Scientist: The target is the bacterial ferric uptake regulation protein: MESQDLRRAGLKVTLPRMKILEILERRQGDHHMSAEDVYKALLEAGEDIGLATVYRVLTQFEAAGLVTRHHFEGGQAVFELAGKEHHDHIVCNQCGRIFEFQNETIEQCQEKVAREAGFLIRDHSLILYGDCQRPNCAYRAQGQGRGKSPASPGRARGSKS

The starting binder is: SRRLVRFAERLFRFYFLFKGDPERLEEYQRRLEEAGGDEEAVLRLLEDFFRFVRREEGHEEFFRAFYDQQGRASRELFEELKRRFQ

Co-folded model of the target and the binder:
């Protein structure tokens, strides 16, 4: 329940906070949303909540540990609910699709490099930028509709689940 | 350059959605398209934008909000343009 989640995070329950959290908790759709994406989803749901309010609420959620913010080059930051299992990202340079992955071999290599340099890893973020070679890339699926440079990386449908 | 045009597009869209001013968004989008990738024309449009925004109440909150949404390269460009068009 959104109101319980807000109270557990130490946040006063307000209608904008509940509605934004509801958008983020949807099981279908993109799990990585920019502030603009959340704003547009609220418009589609008939909510009159402005982008400035969305930004402020997402910032409050981040500070309270409810969401995690990711920065990808070429686009706006995206938010997702906190508490998910750690994962890394591959971003399509053409359509901006974000693919989530976790790989133990990569993790072990990171730990080895850090240990040899005298570090204990507390956190990491790995972002790969590439071109989707699969036929289901939205950019490729539109045929040759091109000339469009790499789109904002914040709106892919490549989430694993 | 293409990077500058994409940056300007994001900047204008974020600001005018932030302020709730779709008419000015359409105006700046049209002017950006008319610039056609001409870097000098895009820079003049950006100068006009920064001059306009700095006269508005709440522009400091906008600058912080936009900056917070950008990756490293876009943050560097934003700071450079802010200094250039003080």
């Amino acid at each position: 329940m959104e109101s319980q989640d807000l109270r557990r995070a130490g946040l006063k329950v307000t209608l904008p906070r509940m509605k934004i959290l509801e958008i983020l908790e949807r099981r279908q759709g993109d799990h990585h949303m920019s502030a603009e994406d959340v704003y547009k989803a609220l418009l589609e749901a008939g909510e009159d909540i402005g982008l400035a309010t969305v930004y402020r609420v997402l910032t409050q959620f981040e500070a309270a540990g409810l969401v995690t913010r990711h920065h990808f080059e070429g686009g706006q930051a995206v938010f997702e609910l906190a508490g998910k299992e750690h994962h890394d990202h591959i971003v399509c340079n053409q359509c901006g699709r974000i693919f989530e992955f976790q790989n133990e071999t990569i993790e072990q290599c990171q730990e080895k490099v850090a240990r040899e340099a005298g570090f204990l890893i507390r956190d990491h973020s790995l972002i790969l930028y590439g071109d989707c070679q699969r036929p289901n890339c939205a950019y490729r699926a539109q045929g040759q509709g091109r000339g469009k440079s790499p789109a904002s990386p914040g709106r892919a449908r490549g989430s694993k689940s | 350059s293409r990077r500058l045009v994409r940056f300007a597009e994001r900047l204008f869209r974020f600001y005018f959605l932030f302020k709730g001013d779709p008419e000015r968004l359409e105006e700046y989008q049209r002017r950006l398209e008319e610039a056609g990738g001409d870097e000098e024309a895009v820079l003049r449009l950006l100068e006009d934008f920064f001059r306009f925004v700095r006269r508005e109440e709440g522009h400091e909150e906008f600058f912080r909000a936009f900056y917070d949404q950008q990756g490293r390269a876009s943050r560097e460009l934003f700071e450079e343009l802010k200094r250039r068009f003080q």

Colleague: All structures and binding effects here are model predictions, so experiments might show something different.

Scientist: What does A65I/R75Q do? The binder's Ala65, in helix 4, rests on target Tyr55, and its Arg75, in helix 5, hydrogen-bonds to target His71.

Colleague: Computed binding goes down. Ile65 adds contact with target Ala52, but Gln75 has no steady partner, and binder Phe18 leaves Tyr55. Crowding or the lost hydrogen bond could be responsible.

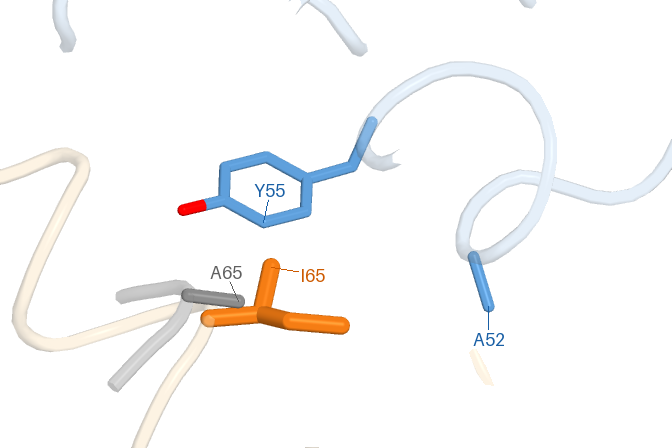
A65I beside target Ala52 and Tyr55, with the old side chain gray, the new one orange and target residues blue. Each close-up shows one of several predicted models, with close polar atoms joined by dashes; only those that persist from model to model count as bonds in the text.

Scientist: And R64Y/D68E, in helix 4? Arg64 grazes target Tyr55, while Asp68 hydrogen-bonds to it and has backbone-mediated hydrogen bonds with target Arg69 and His71.

Colleague: Computed binding drops, and no reliable placement emerges. The longer glutamate may upset those bonds, though the tyrosine could equally be at fault.

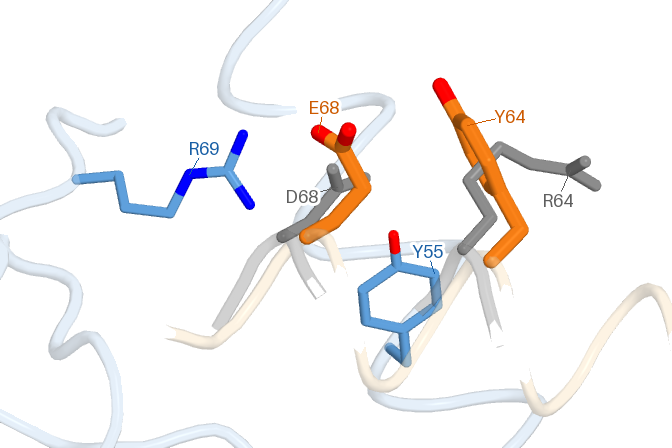
R64Y/D68E with target Tyr55 and Arg69.

Scientist: What about Q70R? This binder loop residue only brushes target His71 and Gly75.

Colleague: It sends computed binding far down, leaving the binder's position uncertain. Such light contacts don't explain that, though a long, positive side chain may fit poorly here.

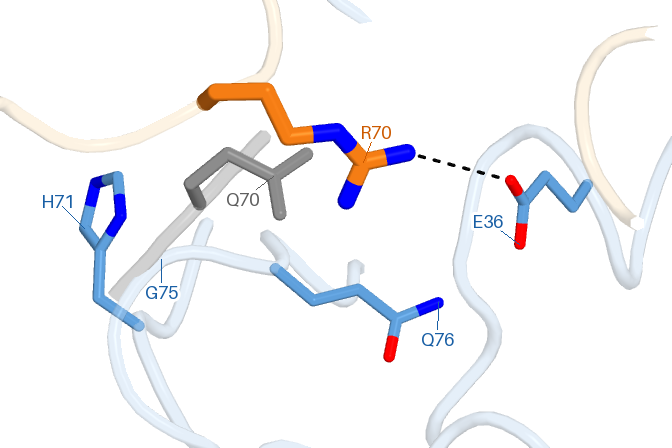
Q70R near target Glu36, His71, Gly75 and Gln76.

Scientist: In helix 1, Phe14 lies against target Leu51. How does F14Y fare?

Colleague: Computed binding falls sharply, with no trustworthy arrangement. Perhaps the added hydroxyl points where it finds no partner.

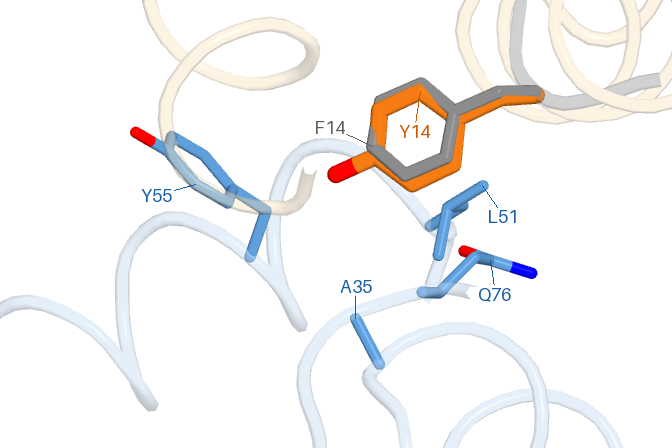
F14Y laid onto the earlier pose, with target Ala35, Leu51, Tyr55 and Gln76.

Scientist: And F14W, replacing that same ring against Leu51?

Colleague: Computed binding goes up, making this the baseline. Trp14 keeps Leu51, reaches target Ala35 and Glu36, and hydrogen-bonds to target Gln76. Binder Arg10 and Leu17 also pick up target Gln76 and Tyr39, respectively. The indole probably covers more surface while offering a well-placed hydrogen-bond donor.

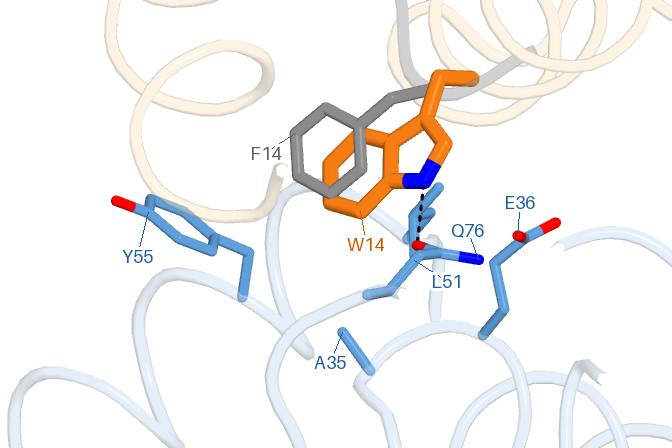
F14W among target Ala35, Glu36, Leu51, Tyr55 and Gln76.

Scientist: What happens with E61D/A65I? In helix 4, Glu61 forms a salt bridge with target Arg56, and Ala65 touches Tyr55.

Colleague: There is a large drop in computed binding, and the docking becomes uncertain. Aspartate may be too short for the bridge, or isoleucine too bulky; this step can't separate them.

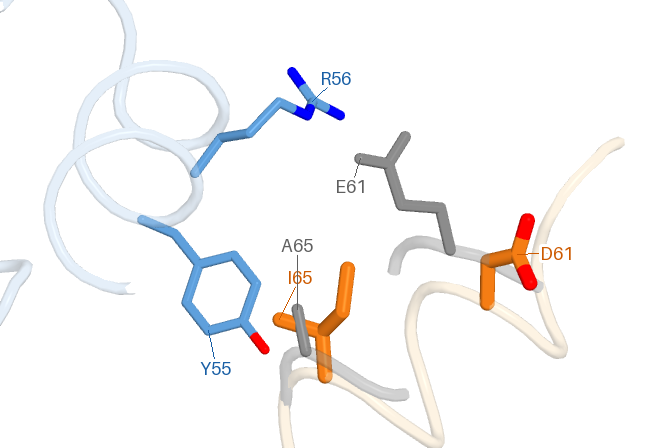
E61D/A65I with target Tyr55 and Arg56.

Scientist: Phe18, in helix 1, sits against target Ala52. What does F18Y give?

Colleague: Much lower computed binding, without a dependable pose. Burying a hydroxyl against this nonpolar patch is plausibly costly.

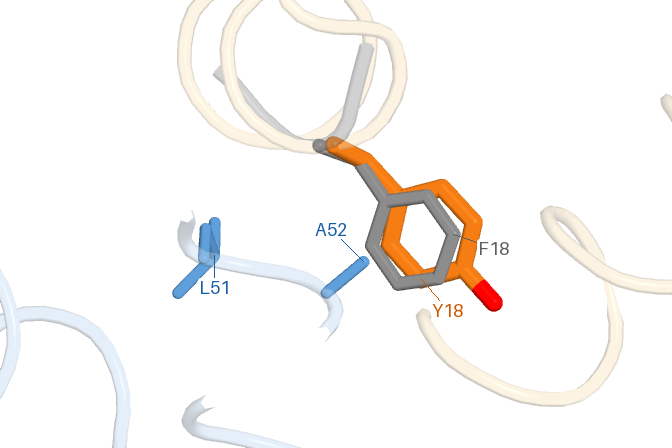
F18Y beside target Leu51 and Ala52.

Scientist: How about G20R, at a binder loop position with no lasting target contact?

Colleague: Computed binding rises, and this becomes the baseline. Arg20 forms a salt bridge with target Asp48, likely using a charge that glycine left unpaired. Binder Arg75 also bonds to His71, although binder Asp68 loses a salt bridge with target Arg69.

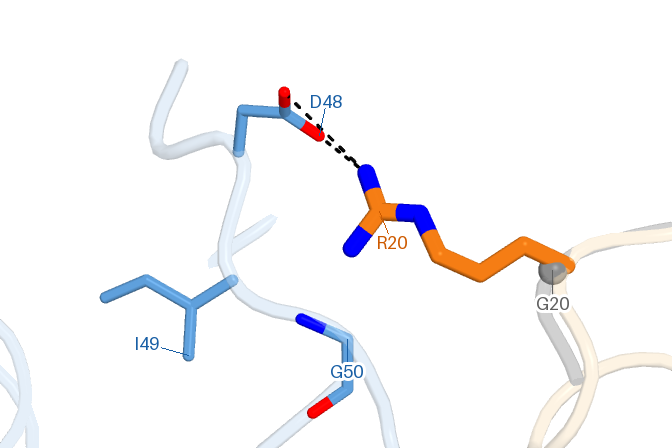
G20R near target Asp48, Ile49 and Gly50.

Scientist: And F18L, changing the ring that meets target Ala52?

Colleague: Down goes computed binding, steeply, and the binder has no convincing placement. Leucine is nonpolar too, so together with the tyrosine result this suggests that both shape and polarity matter.

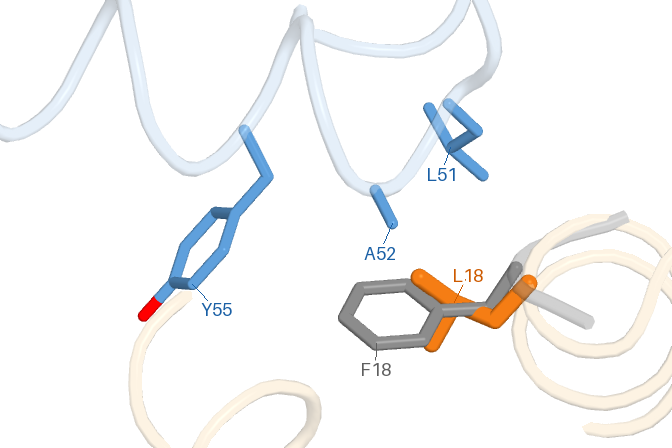
F18L with target Leu51, Ala52 and Tyr55.

Scientist: What of Q70H? Gln70 now lightly touches target His71, Gly75 and Gln76.

Colleague: Computed binding holds about level, so the baseline stays. His70 settles against Gln76, while binder Arg10 leaves it. Gains and losses may cancel, and the compact ring seems easier to accommodate than arginine.

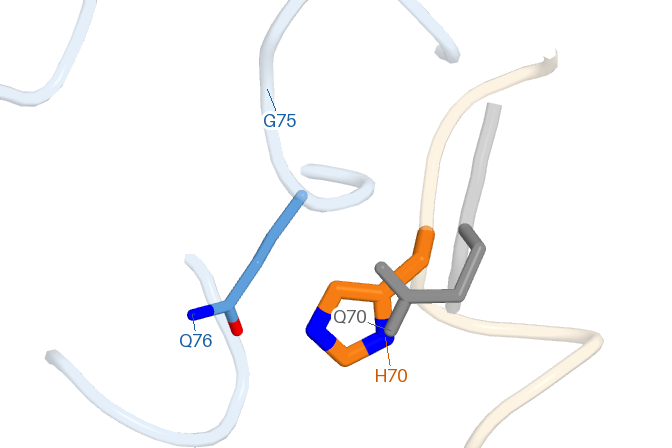
Q70H beside target Gly75 and Gln76.

Scientist: What does R20G/Q69D do? Arg20 pairs with Asp48. Binder Gln69, in helix 4, contacts target Tyr55 and Phe79, hydrogen-bonds to target Arg69, and bonds backbone to backbone with target Ala77.

Colleague: Computed binding goes far down. The Asp48 bridge disappears, and Asp69 keeps the backbone bond but trades the other partners for target Gln76. Undoing G20R presumably costs something, and a short, charged side chain probably suits the aromatic patch poorly.

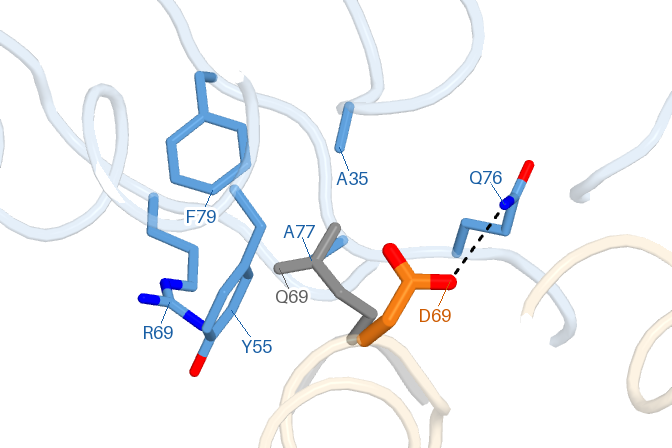
Q69D among target Ala35, Tyr55, Arg69, Gln76, Ala77 and Phe79.

Scientist: And A65M alone, where alanine meets target Tyr55?

Colleague: That lowers computed binding. Met65 adds Ala52, but binder Leu17 loses Leu51 and binder Arg75 loses His71. The extra bulk may nudge the helices out of place.

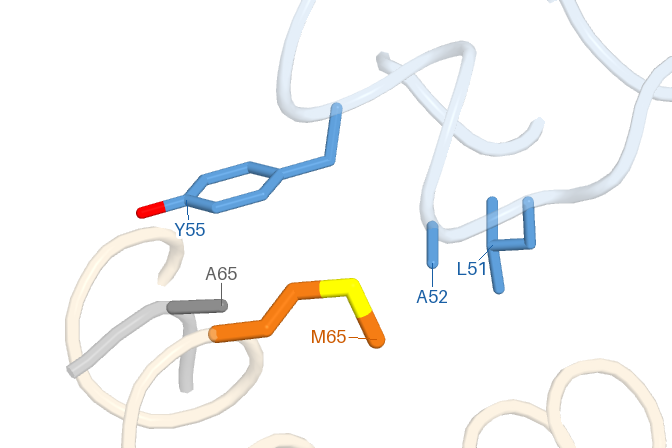
A65M with target Leu51, Ala52 and Tyr55.

Scientist: How does W14I fare? Trp14 covers target Ala35, Glu36 and Leu51, and hydrogen-bonds to Glu36 and Gln76.

Colleague: Computed binding plunges, and no clear pose remains. Isoleucine has neither the broad ring nor the donor, which likely accounts for it.

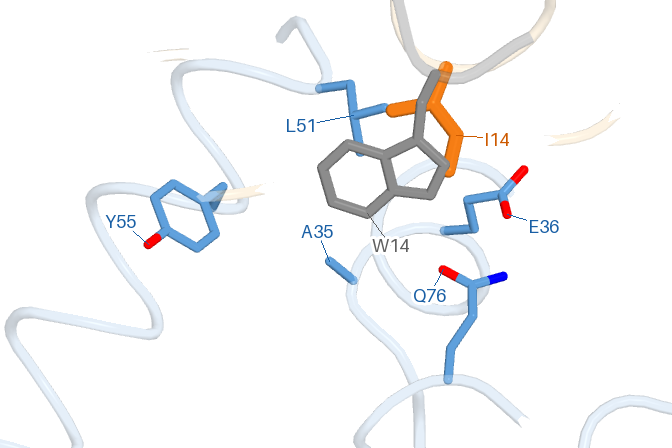
W14I laid onto the earlier pose, with target Ala35, Glu36, Leu51, Tyr55 and Gln76.

Scientist: Arg10, in helix 1, leans on target Gln76. What about R10E?

Colleague: The fall in computed binding is large. Glu10 still touches Gln76 and even hydrogen-bonds to it, but the binder shifts, and its Gln69 and Arg75 lose Phe79 and His71. The reversed charge may favor a poorer alignment, perhaps through repulsion from target Glu36.

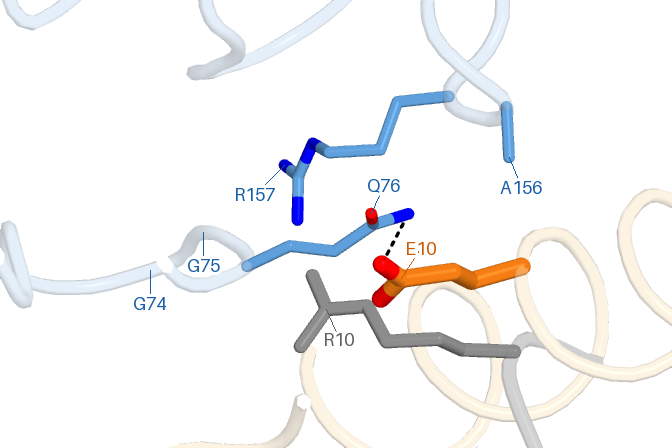
R10E with target Gly74, Gly75, Gln76, Ala156 and Arg157.

Scientist: And A65Y, again at the alanine against Tyr55?

Colleague: Computed binding sinks a long way, and the complex is poorly defined. Every larger residue tried here comes with a decline, suggesting a tight space.

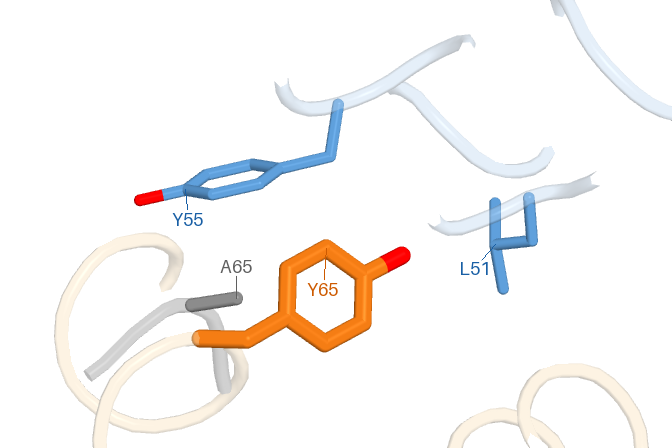
A65Y beside target Leu51 and Tyr55.

Scientist: What comes of Q69M/S74E? Gln69 contacts target Tyr55, Arg69, Ala77 and Phe79, while Ser74, in helix 5, has no regular partner.

Colleague: Computed binding climbs, so both replacements enter the baseline. Met69 nestles against Tyr55, Ala77 and Phe79 and keeps the backbone bond. Binder Asp68 regains its bridge to target Arg69, though hydrogen bonds to His71 are lost. Methionine plausibly suits this nonpolar patch, but Glu74, despite making no steady contact, may contribute too.

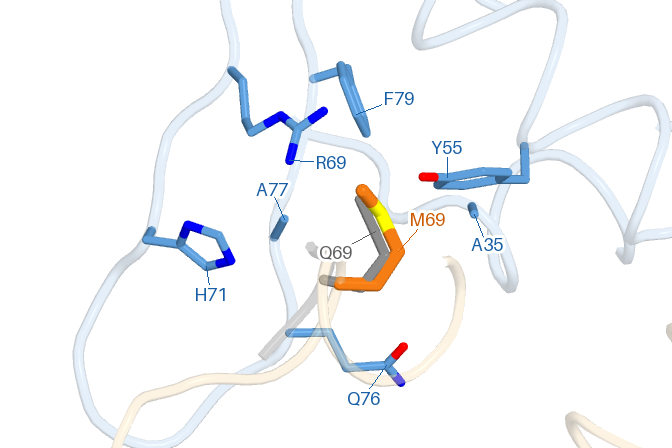
Q69M among target Ala35, Tyr55, Arg69, His71, Gln76, Ala77 and Phe79.

Scientist: And R13N/W14F? In helix 1, Arg13 forms a salt bridge with target Glu36, while Trp14 spans Ala35, Glu36, Leu51 and Gln76.

Colleague: Computed binding goes down heavily. Asn13 scarcely reaches Glu36, and Phe14 keeps only Leu51. Both replacements loosen the hold on Glu36, so they may share the cost.

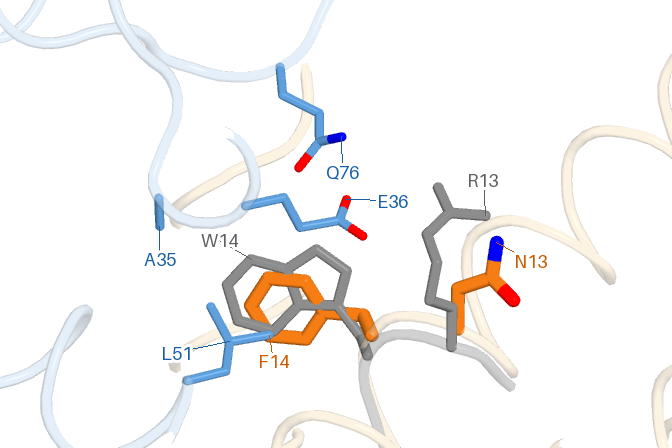
R13N/W14F with target Ala35, Glu36, Leu51 and Gln76.

Scientist: Which design comes out best overall?

Colleague: The one carrying F14W/G20R/Q69M/S74E, with computed binding far above the start and a confidently predicted interface: SRRLVRFAERLFRWYFLFKRDPERLEEYQRRLEEAGGDEEAVLRLLEDFFRFVRREEGHEEFFRAFYDMQGRAERELFEELKRRFQ

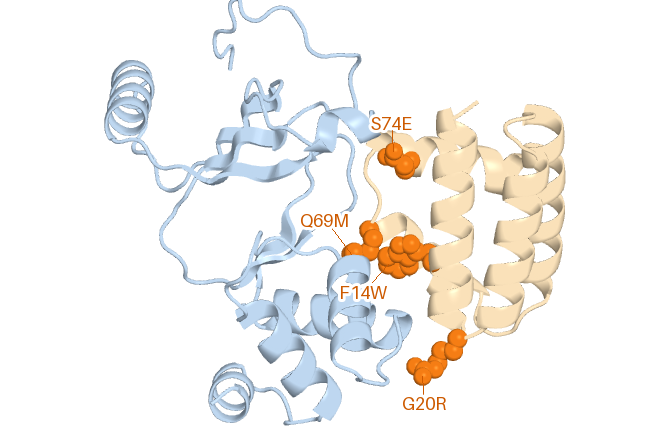
The final complex, with the target pale blue, the binder pale orange and side chains that differ from the start as orange spheres.

Scientist: So what does this target want from a binder?

Colleague: The predictions favor nonpolar contacts from helices 1 and 4, ringed by matching charges. On the binder, that means Trp14 spanning target Ala35, Glu36, Leu51 and Gln76, Leu17 on Tyr39 and Leu51, and Phe18 on Ala52. A small Ala65 fits against target Tyr55, and Met69, tried only alongside Glu74, lies on Tyr55, Ala77 and Phe79.

Around these, binder Arg13 and Arg20 pair with target Glu36 and Asp48, and binder Glu61 and Asp68 with target Arg56 and Arg69. Of those pairs, only Arg20 is tested by a single replacement.

The predictions disfavor tyrosine or isoleucine at binder position 14, tyrosine or leucine at 18, bulk at 65, glutamate at 10, arginine at 70 and, less certainly, aspartate at 69.